Interviewer: What chemical problem does this site pose?

Designer: The target, the EIIB subunit of a PTS transporter from Bacillota, offers greasy side chains close to positive charges and exposed backbone. A nanobody has to cover the former without stranding the polar groups. Every structure and outcome here is computed, and none is measured.

Interviewer: The target sequence is: MTNQVLASTILEKVGGKENVKSVTHCMTRLRFSLIEIEKANQDELKAMNEIMGVVYKGGQFQLIIGPQVTNLYDEVMQLLPNQDKLQEEHCKIKE

The starting nanobody is: QVQLQESGGGLVQPGGSLRLSCAASGTIYGLILMGWYRQAPGKERELVASITDDGVTKYAESVEGRFTISRDNVKNTLYLQMNSLKPEDTAMYYCRDMMTGSWGQGTQVTVSS

Predicted starting complex, target first:
């Protein structure tokens, strides 16, 4: 699927864009701060071919995407224009 | 450039086991996301399993419970333990550095009575 469709699907499955406090990324992962983590459909996200893993770690709901994560992040941010756009300065750190 | 070399393929009877290895050499930058793919005759190459450098794994539904991906970060080697092999597992198996897109040459696995 395209990155535009993938981004909208991910936002729906994390509980909708209104459930997202912020999103960042590193080398392979999208990292969501969610208002209510129980609204995220973890099993549905894990089943998607485009997602290599789902991890809750350090208070973040993390989706392992791979090398295309920056392109996907840009599409997610276009759907969330008023969210904080913090990109971690240490995105070169191992995940 | 990373170079990837698979080994461990062969002919095995249904129900048997094989362990594939993939040795990484050359310029290595952490091998952050590695995977095993397979391609059966007349089919597209498909992801079988992937693993991150911190051990998060994912498996294709057709192999879950039977295959185990693992890695040795000291030896820069990726493994695929294949148990309970079926004829439909017959394919060329490829190691991939999923960050760079680099492929190994492949190792043949044939499951036949």
């Amino acid at each position: 699927m395209t990155n535009q469709v993938l981004a909208s699907t991910i936002l729906e499955k994390v509980g909708g864009k209104e459930n997202v406090k912020s999103v960042t990324h590193c080398m392979t992962r999208l990292r969501f701060s969610l208002i209510e983590i129980e609204k995220a459909n973890q099993d549905e996200l894990k089943a998607m071919n485009e997602i290599m893993g789902v991890v809750y770690k350090g208070g973040q709901f993390q989706l392992i995407i791979g090398p295309q994560v920056t392109n996907l992040y840009d599409e997610v941010m276009q759907l969330l224009p008023n969210q904080d756009k913090l990109q971690e300065e240490h995105c070169k750190i191992k995940e | 450039q990373v170079q990837l070399q698979e080994s461990g393929g062969g002919l095995v009877q249904p129900g048997g086991s094989l362990r594939l290895s993939c040795a990484a050499s050359g310029t290595i930058y952490g091998l952050i996301l590695m995977g095993w793919y397979r391609q059966a005759p007349g089919k597209e190459r498909e992801l079988v399993a992937s693993i991150t450098d911190d051990g998060v794994t994912k498996y294709a539904e057709s192999v879950e419970g039977r295959f185990t991906i693992s890695r040795d970060n000291v030896k820069n080697t990726l493994y695929l333990q294949m148990n309970s092999l079926k004829p439909e597992d017959t394919a060329m198996y490829y190691c991939r550095d999923m960050m760079t897109g680099s492929w190994g040459q492949g190792t043949q696995v044939t499951v036949s009575s």

Numbering is sequential along each chain, rather than by an antibody scheme. The first trial puts asparagine in place of Thr52 and threonine in place of Asp54, in the binder's CDR2 loop. Thr52 rests on target Ile64, and Asp54 forms a salt bridge with target Arg29. Might you tell me if this makes a weaker binder?

Designer: Yes, far weaker in the prediction, with no reliable docking. Losing the charge pair could explain it, but so could a more polar neighbour for Ile64.

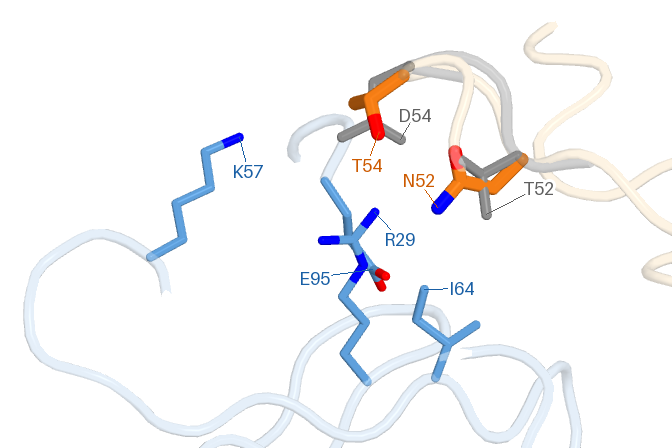
Asn52 and Thr54 overlaid on the earlier pose near target Arg29, Lys57 and Ile64, with old side chains gray, new ones orange and target residues blue. Dashes in these pictures mark polar contacts in a single prediction; the discussion ignores those that don't recur across predictions.

Interviewer: Next is arginine in place of Asp53, a CDR2 residue that grazes target Lys94. Can it out-bind the parent sequence, our best so far?

Designer: No, it is predicted to fall far short, and the model cannot place it convincingly. A positive charge near that lysine may be unwelcome in this setting.

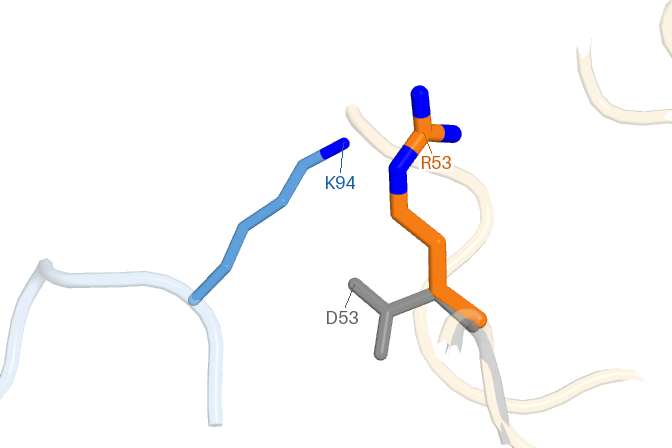
Arginine in place of Asp53, overlaid on the earlier pose beside target Lys94.

Interviewer: Take leucine in place of Ile32 in CDR1, with phenylalanine in place of Val56 in CDR2. Ile32 leans on target Met27, and Val56 on target Val55 and Ile64. Does this weaken the interaction?

Designer: Yes, the modelled interaction weakens. Leu32 adds target Thr28, while Phe56 finds no new partners. The ring may be too bulky, though the two effects cannot be separated.

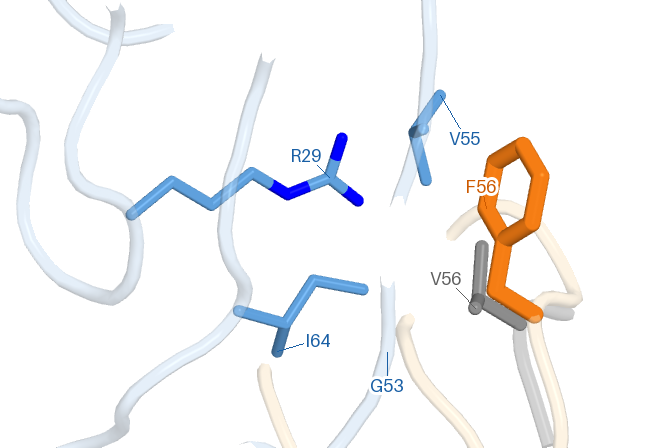
Phenylalanine in place of Val56, with target Gly53, Val55 and Ile64.

Interviewer: I wonder whether leucine in place of Val56 alone, against those same target residues, makes a weaker binder.

Designer: Yes, much weaker by prediction, and without a trustworthy pose. That is a big response to a small extension, and the contacts do not explain it.

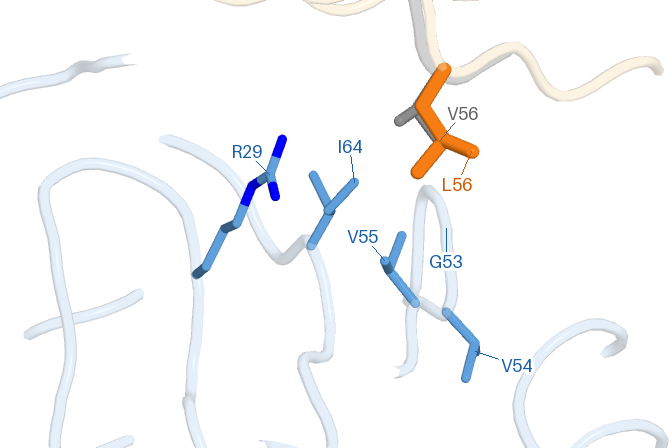
Leucine in place of Val56, with target Gly53, Val55 and Ile64.

Interviewer: Binder Lys58, in CDR2, hydrogen-bonds to the backbone of target Lys46, Met48 and Ile51, and lies against Ile51 and Met52. Can glutamine in place of Lys58 out-bind the parent sequence?

Designer: No, it falls far short in the calculation, and its position becomes uncertain. Lysine's charged tip can serve several backbone carbonyls at once, which a shorter, neutral amide probably cannot match.

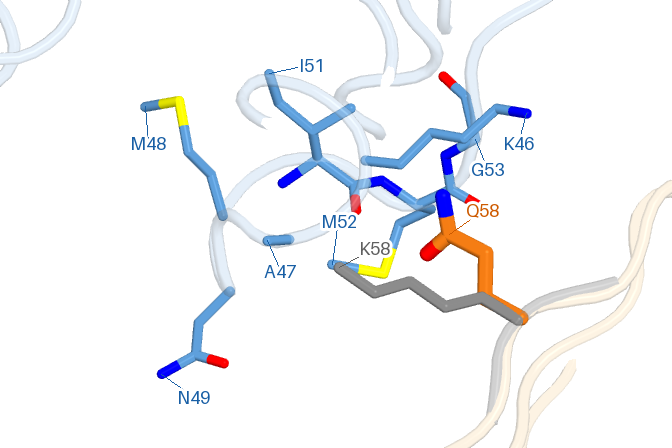
Glutamine in place of Lys58, overlaid on the earlier pose near target Lys46, Met48 and Ile51.

Interviewer: Now leucine in place of Ile32, by target Met27, comes with valine in place of Met99, a CDR3 residue lying on target Thr28 and Pro67. Does that weaken the interaction?

Designer: No, it is predicted to tighten, and both mutations enter the parent sequence. Leu32 spreads over target Met27, Thr28, Ile93 and Lys94, while Val99 only brushes Met27, Thr28 and Pro67. The smaller residue may make room for the leucine, but neither earns credit alone.

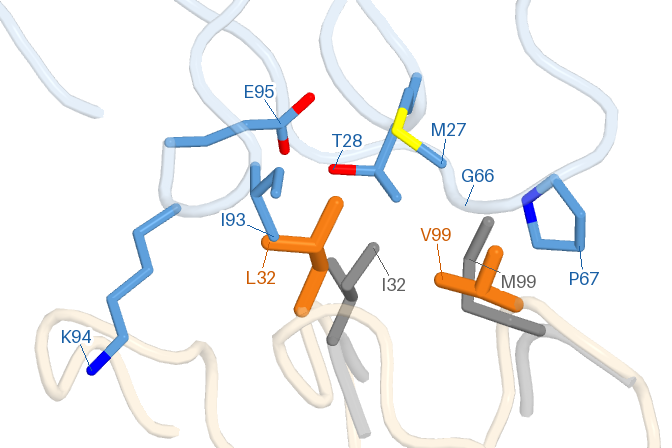
Leu32 and Val99 among target Met27, Thr28, Pro67, Ile93 and Lys94.

Interviewer: Consider phenylalanine in place of Gly30, which skims target Ile93 from CDR1, and tyrosine in place of Val56, on target Val55 and Ile64. Is this a weaker binder?

Designer: Yes, far weaker as modelled. Phe30 reaches target Ile93 and Lys94, and Tyr56 keeps valine's partners, but binder Leu33 loses target Met52. The added bulk may push the binder off that central contact.

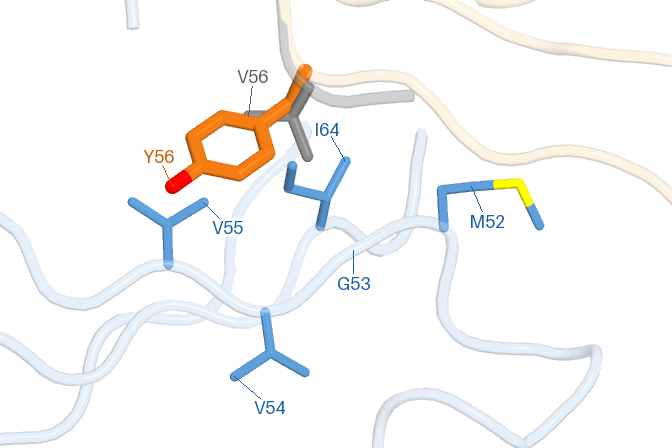
Tyrosine in place of Val56, with target Met52, Val55 and Ile64.

Interviewer: What about asparagine in place of Ser50, a CDR2 residue just reaching target Met52, with leucine in place of Val56, on target Val55 and Ile64? Can this out-bind the parent sequence?

Designer: Yes, the prediction says it can, and both are carried forward. Asn50 lies against target Met52 and hydrogen-bonds to its backbone, Leu56 adds target Gly53, and binder Met98 also gains Met52. Since Leu56 fares badly alone in the starting design, it probably depends on Asn50 or on the mutations at 32 and 99.

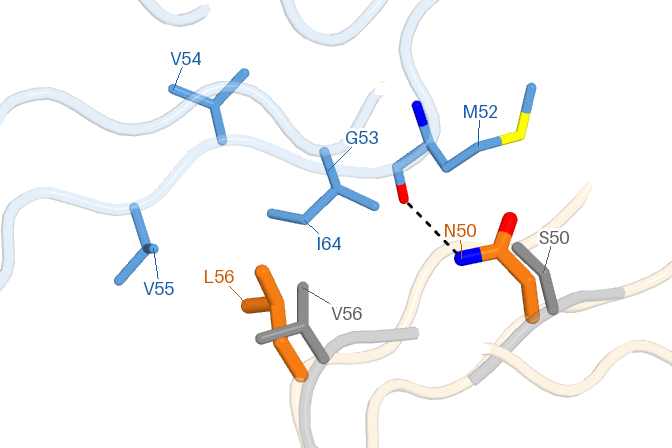
Asn50 and Leu56 beside target Met52, Gly53, Val55 and Ile64.

Interviewer: Binder Leu32 now covers target Met27, Ile93 and Lys94. Binder Asp53 pairs with target Arg29 and bonds to the backbone of Glu95. Does arginine in place of Leu32, with glutamate in place of Asp53, weaken the interaction?

Designer: Yes, the computed interaction weakens. Arg32 trades its packing for a backbone hydrogen bond to target Ile93, and Glu53 hardly reaches Arg29 or Glu95. Binder Leu33 and Val99 gain target Thr28, and binder Leu47 gains Met52, but Leu56 loses its partners. That suggests the binder shifts at the expense of a useful patch.

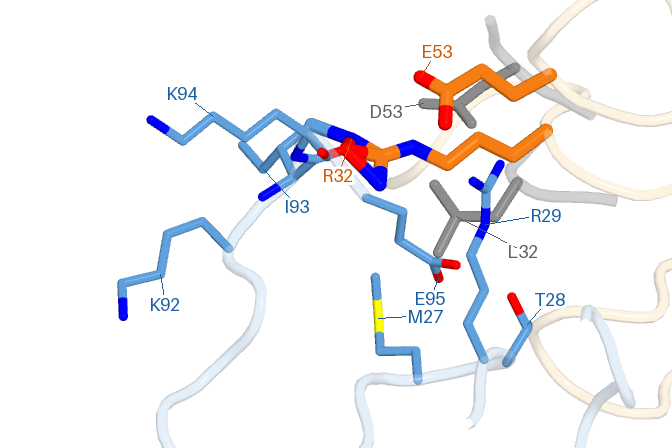
Arg32 and Glu53 near target Met27, Arg29, Ile93 and Glu95.

Interviewer: Suppose we put isoleucine in place of Leu32, at that same patch, and serine in place of Asn50, which holds target Met52. Would that be a weaker binder?

Designer: Yes, the predicted loss is large. Ile32 touches target Met27 and Glu95, Ser50 scarcely meets Met52, and binder Leu56 loses target Gly53. This fits Asn50 supporting Leu56, although the isoleucine may contribute.

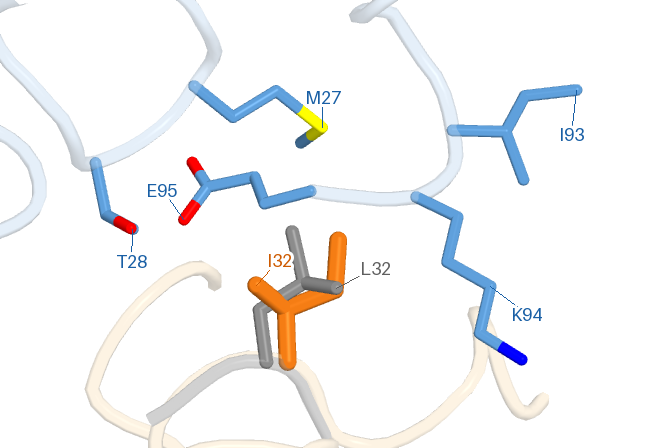
Isoleucine in place of Leu32, with target Met27, Ile93 and Glu95.

Interviewer: Binder Leu33, in CDR1, sits on target Met52 and Ile64, and binder Asp54 now bridges target Arg29 and Lys57. Can phenylalanine in place of Leu33, with threonine in place of Asp54, out-bind the parent sequence?

Designer: No, it is expected to fall far short, with no dependable pose. Threonine cannot balance those positive charges, and the ring may crowd the centre. Either could suffice.

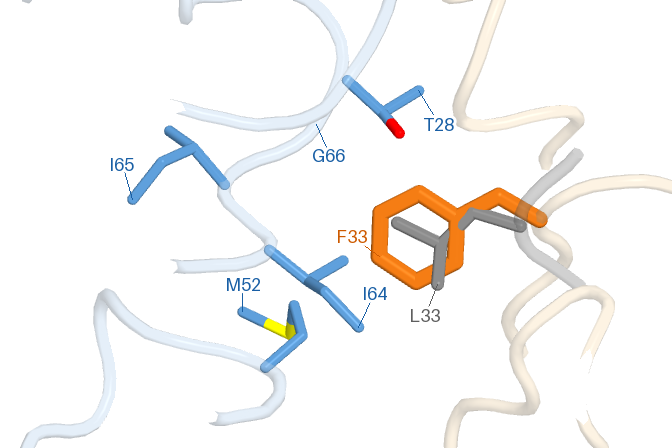
Phenylalanine in place of Leu33, with target Met52 and Ile64.

Interviewer: Does asparagine in place of Leu32, with tryptophan in place of Asn50, weaken the interaction? The old residues cover the target's Met27 patch and hold its Met52 backbone, respectively.

Designer: Yes, severely in the model, which settles on no clear complex. A polar amide probably suits the greasy patch poorly, and tryptophan is unlikely to fit where asparagine bonds.

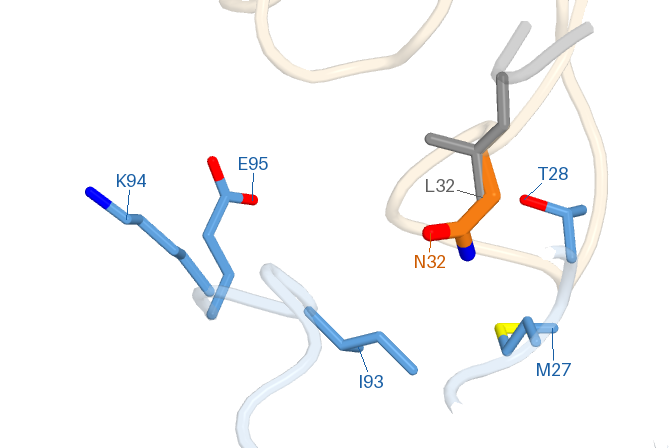
Asparagine in place of Leu32, with target Met27, Ile93 and Lys94.

Interviewer: And tryptophan in place of Leu32, on that patch, with serine in place of Lys58, which grips the target backbone? Is that weaker?

Designer: Yes, far weaker by prediction, again without convincing docking. Serine is presumably too short for those carbonyls. Because changing Lys58 alone is already costly, this says little about tryptophan.

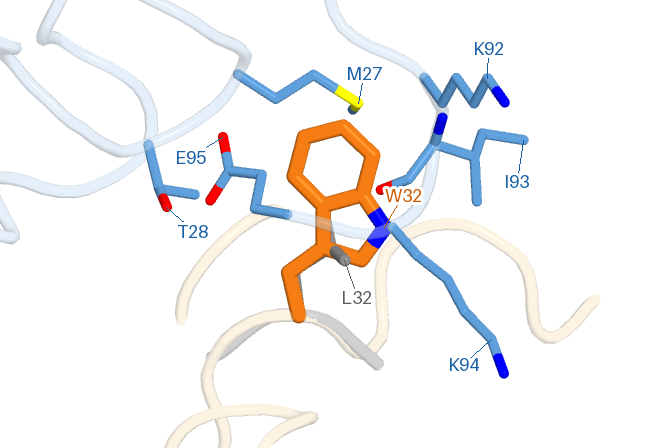
Tryptophan in place of Leu32, overlaid on the earlier pose near target Met27, Ile93 and Lys94.

Interviewer: Binder Leu56 spans target Gly53, Val55 and Ile64. Can proline in place of Leu56 out-bind the parent sequence?

Designer: No, computed binding falls far short. Pro56 keeps only Val55, probably because it lacks reach, and it may also distort the binder's backbone.

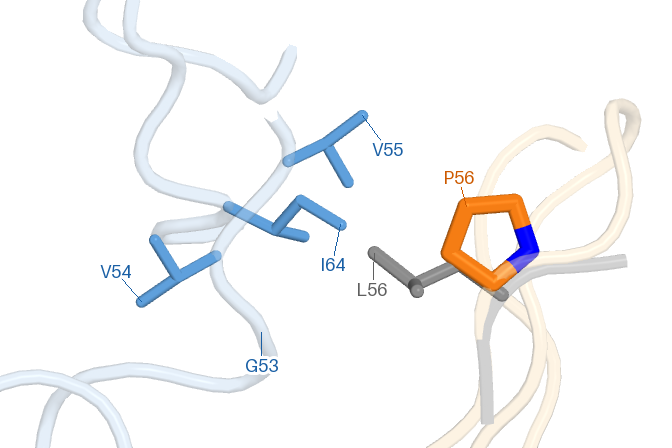
Proline in place of Leu56, with target Gly53, Val55 and Ile64.

Interviewer: Arginine in place of Asp53 comes up again, with the aspartate now engaging target Arg29 and the Glu95 backbone. Does it weaken the interaction?

Designer: No, the predicted interaction tightens, and Arg53 joins the parent sequence. It makes no lasting target contact, so the contacts do not account for the gain. The same mutation is very costly in the starting design, so its effect appears to depend on the surrounding sequence.

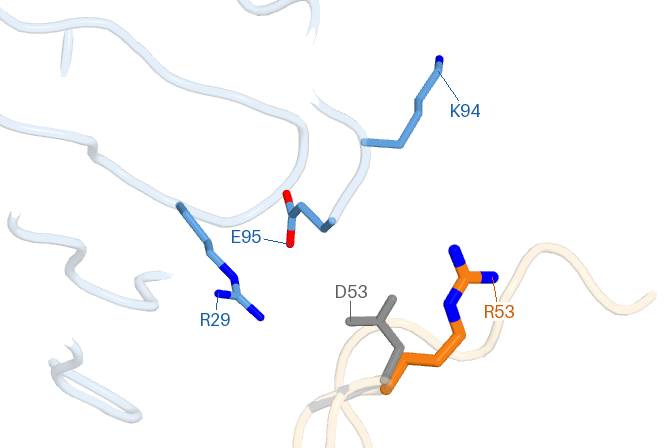
Arginine in place of Asp53, with target Arg29, Lys94 and Glu95.

Interviewer: Take serine in place of Asn50, which bonds to target Met52, and methionine in place of Val99, which lightly touches target Thr28 and Pro67. Does that make a weaker binder?

Designer: Yes, much weaker in the prediction, with no credible pose. Both variants that restore Ser50 suffer badly, which points toward the lost hydrogen bond, though Met99 may share the blame.

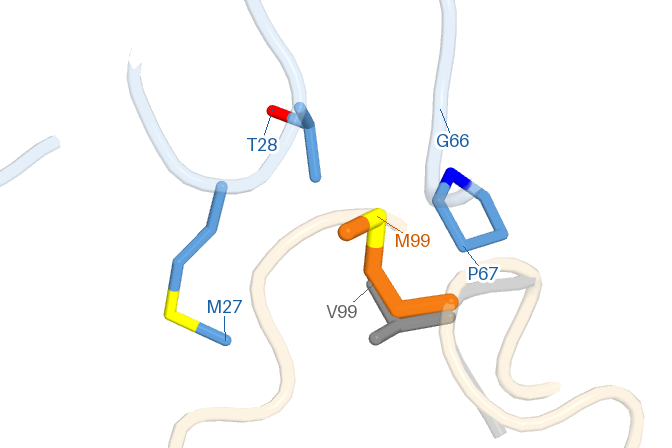
Methionine in place of Val99, overlaid on the earlier pose near target Thr28 and Pro67.

Interviewer: Which design comes out best overall?

Designer: The one carrying Leu32, Asn50, Arg53, Leu56 and Val99. It is predicted to bind far better than the start, with a confidently modelled interface.

Its sequence is: QVQLQESGGGLVQPGGSLRLSCAASGTIYGLLLMGWYRQAPGKERELVANITRDGLTKYAESVEGRFTISRDNVKNTLYLQMNSLKPEDTAMYYCRDMVTGSWGQGTQVTVSS

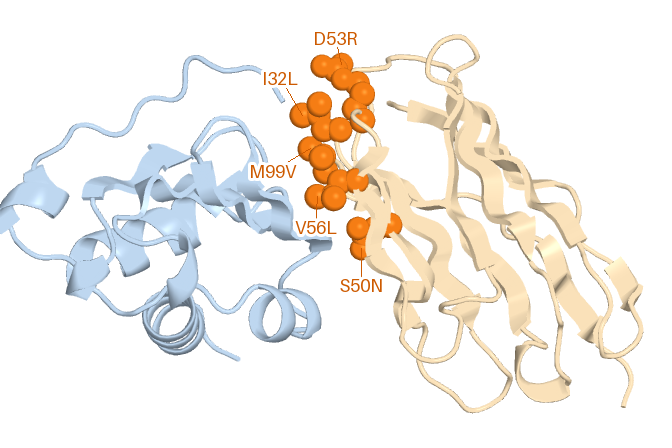
The final complex, with the target pale blue, the binder pale orange and side chains that differ from the start as orange spheres.

Interviewer: So what does this target want from a binder?

Designer: The predictions favor nonpolar cover for target Met52 and Ile64, supplied by binder Leu33, Thr52, Leu56 and Met98, with Leu32 on target Met27. Around that, they favor binder Lys58 against the backbone carbonyls, Asn50 on the Met52 backbone, and Asp54 facing target Arg29 and Lys57. Lys58 has the most direct support, since the other two only change in paired mutations.

They disfavor proline at binder position 56, and variants with aromatic rings there or polar residues at 32 also lose ground. Leu56 and Arg53 are favored only alongside other changes, so each mutation needs judging in the sequence that will carry it.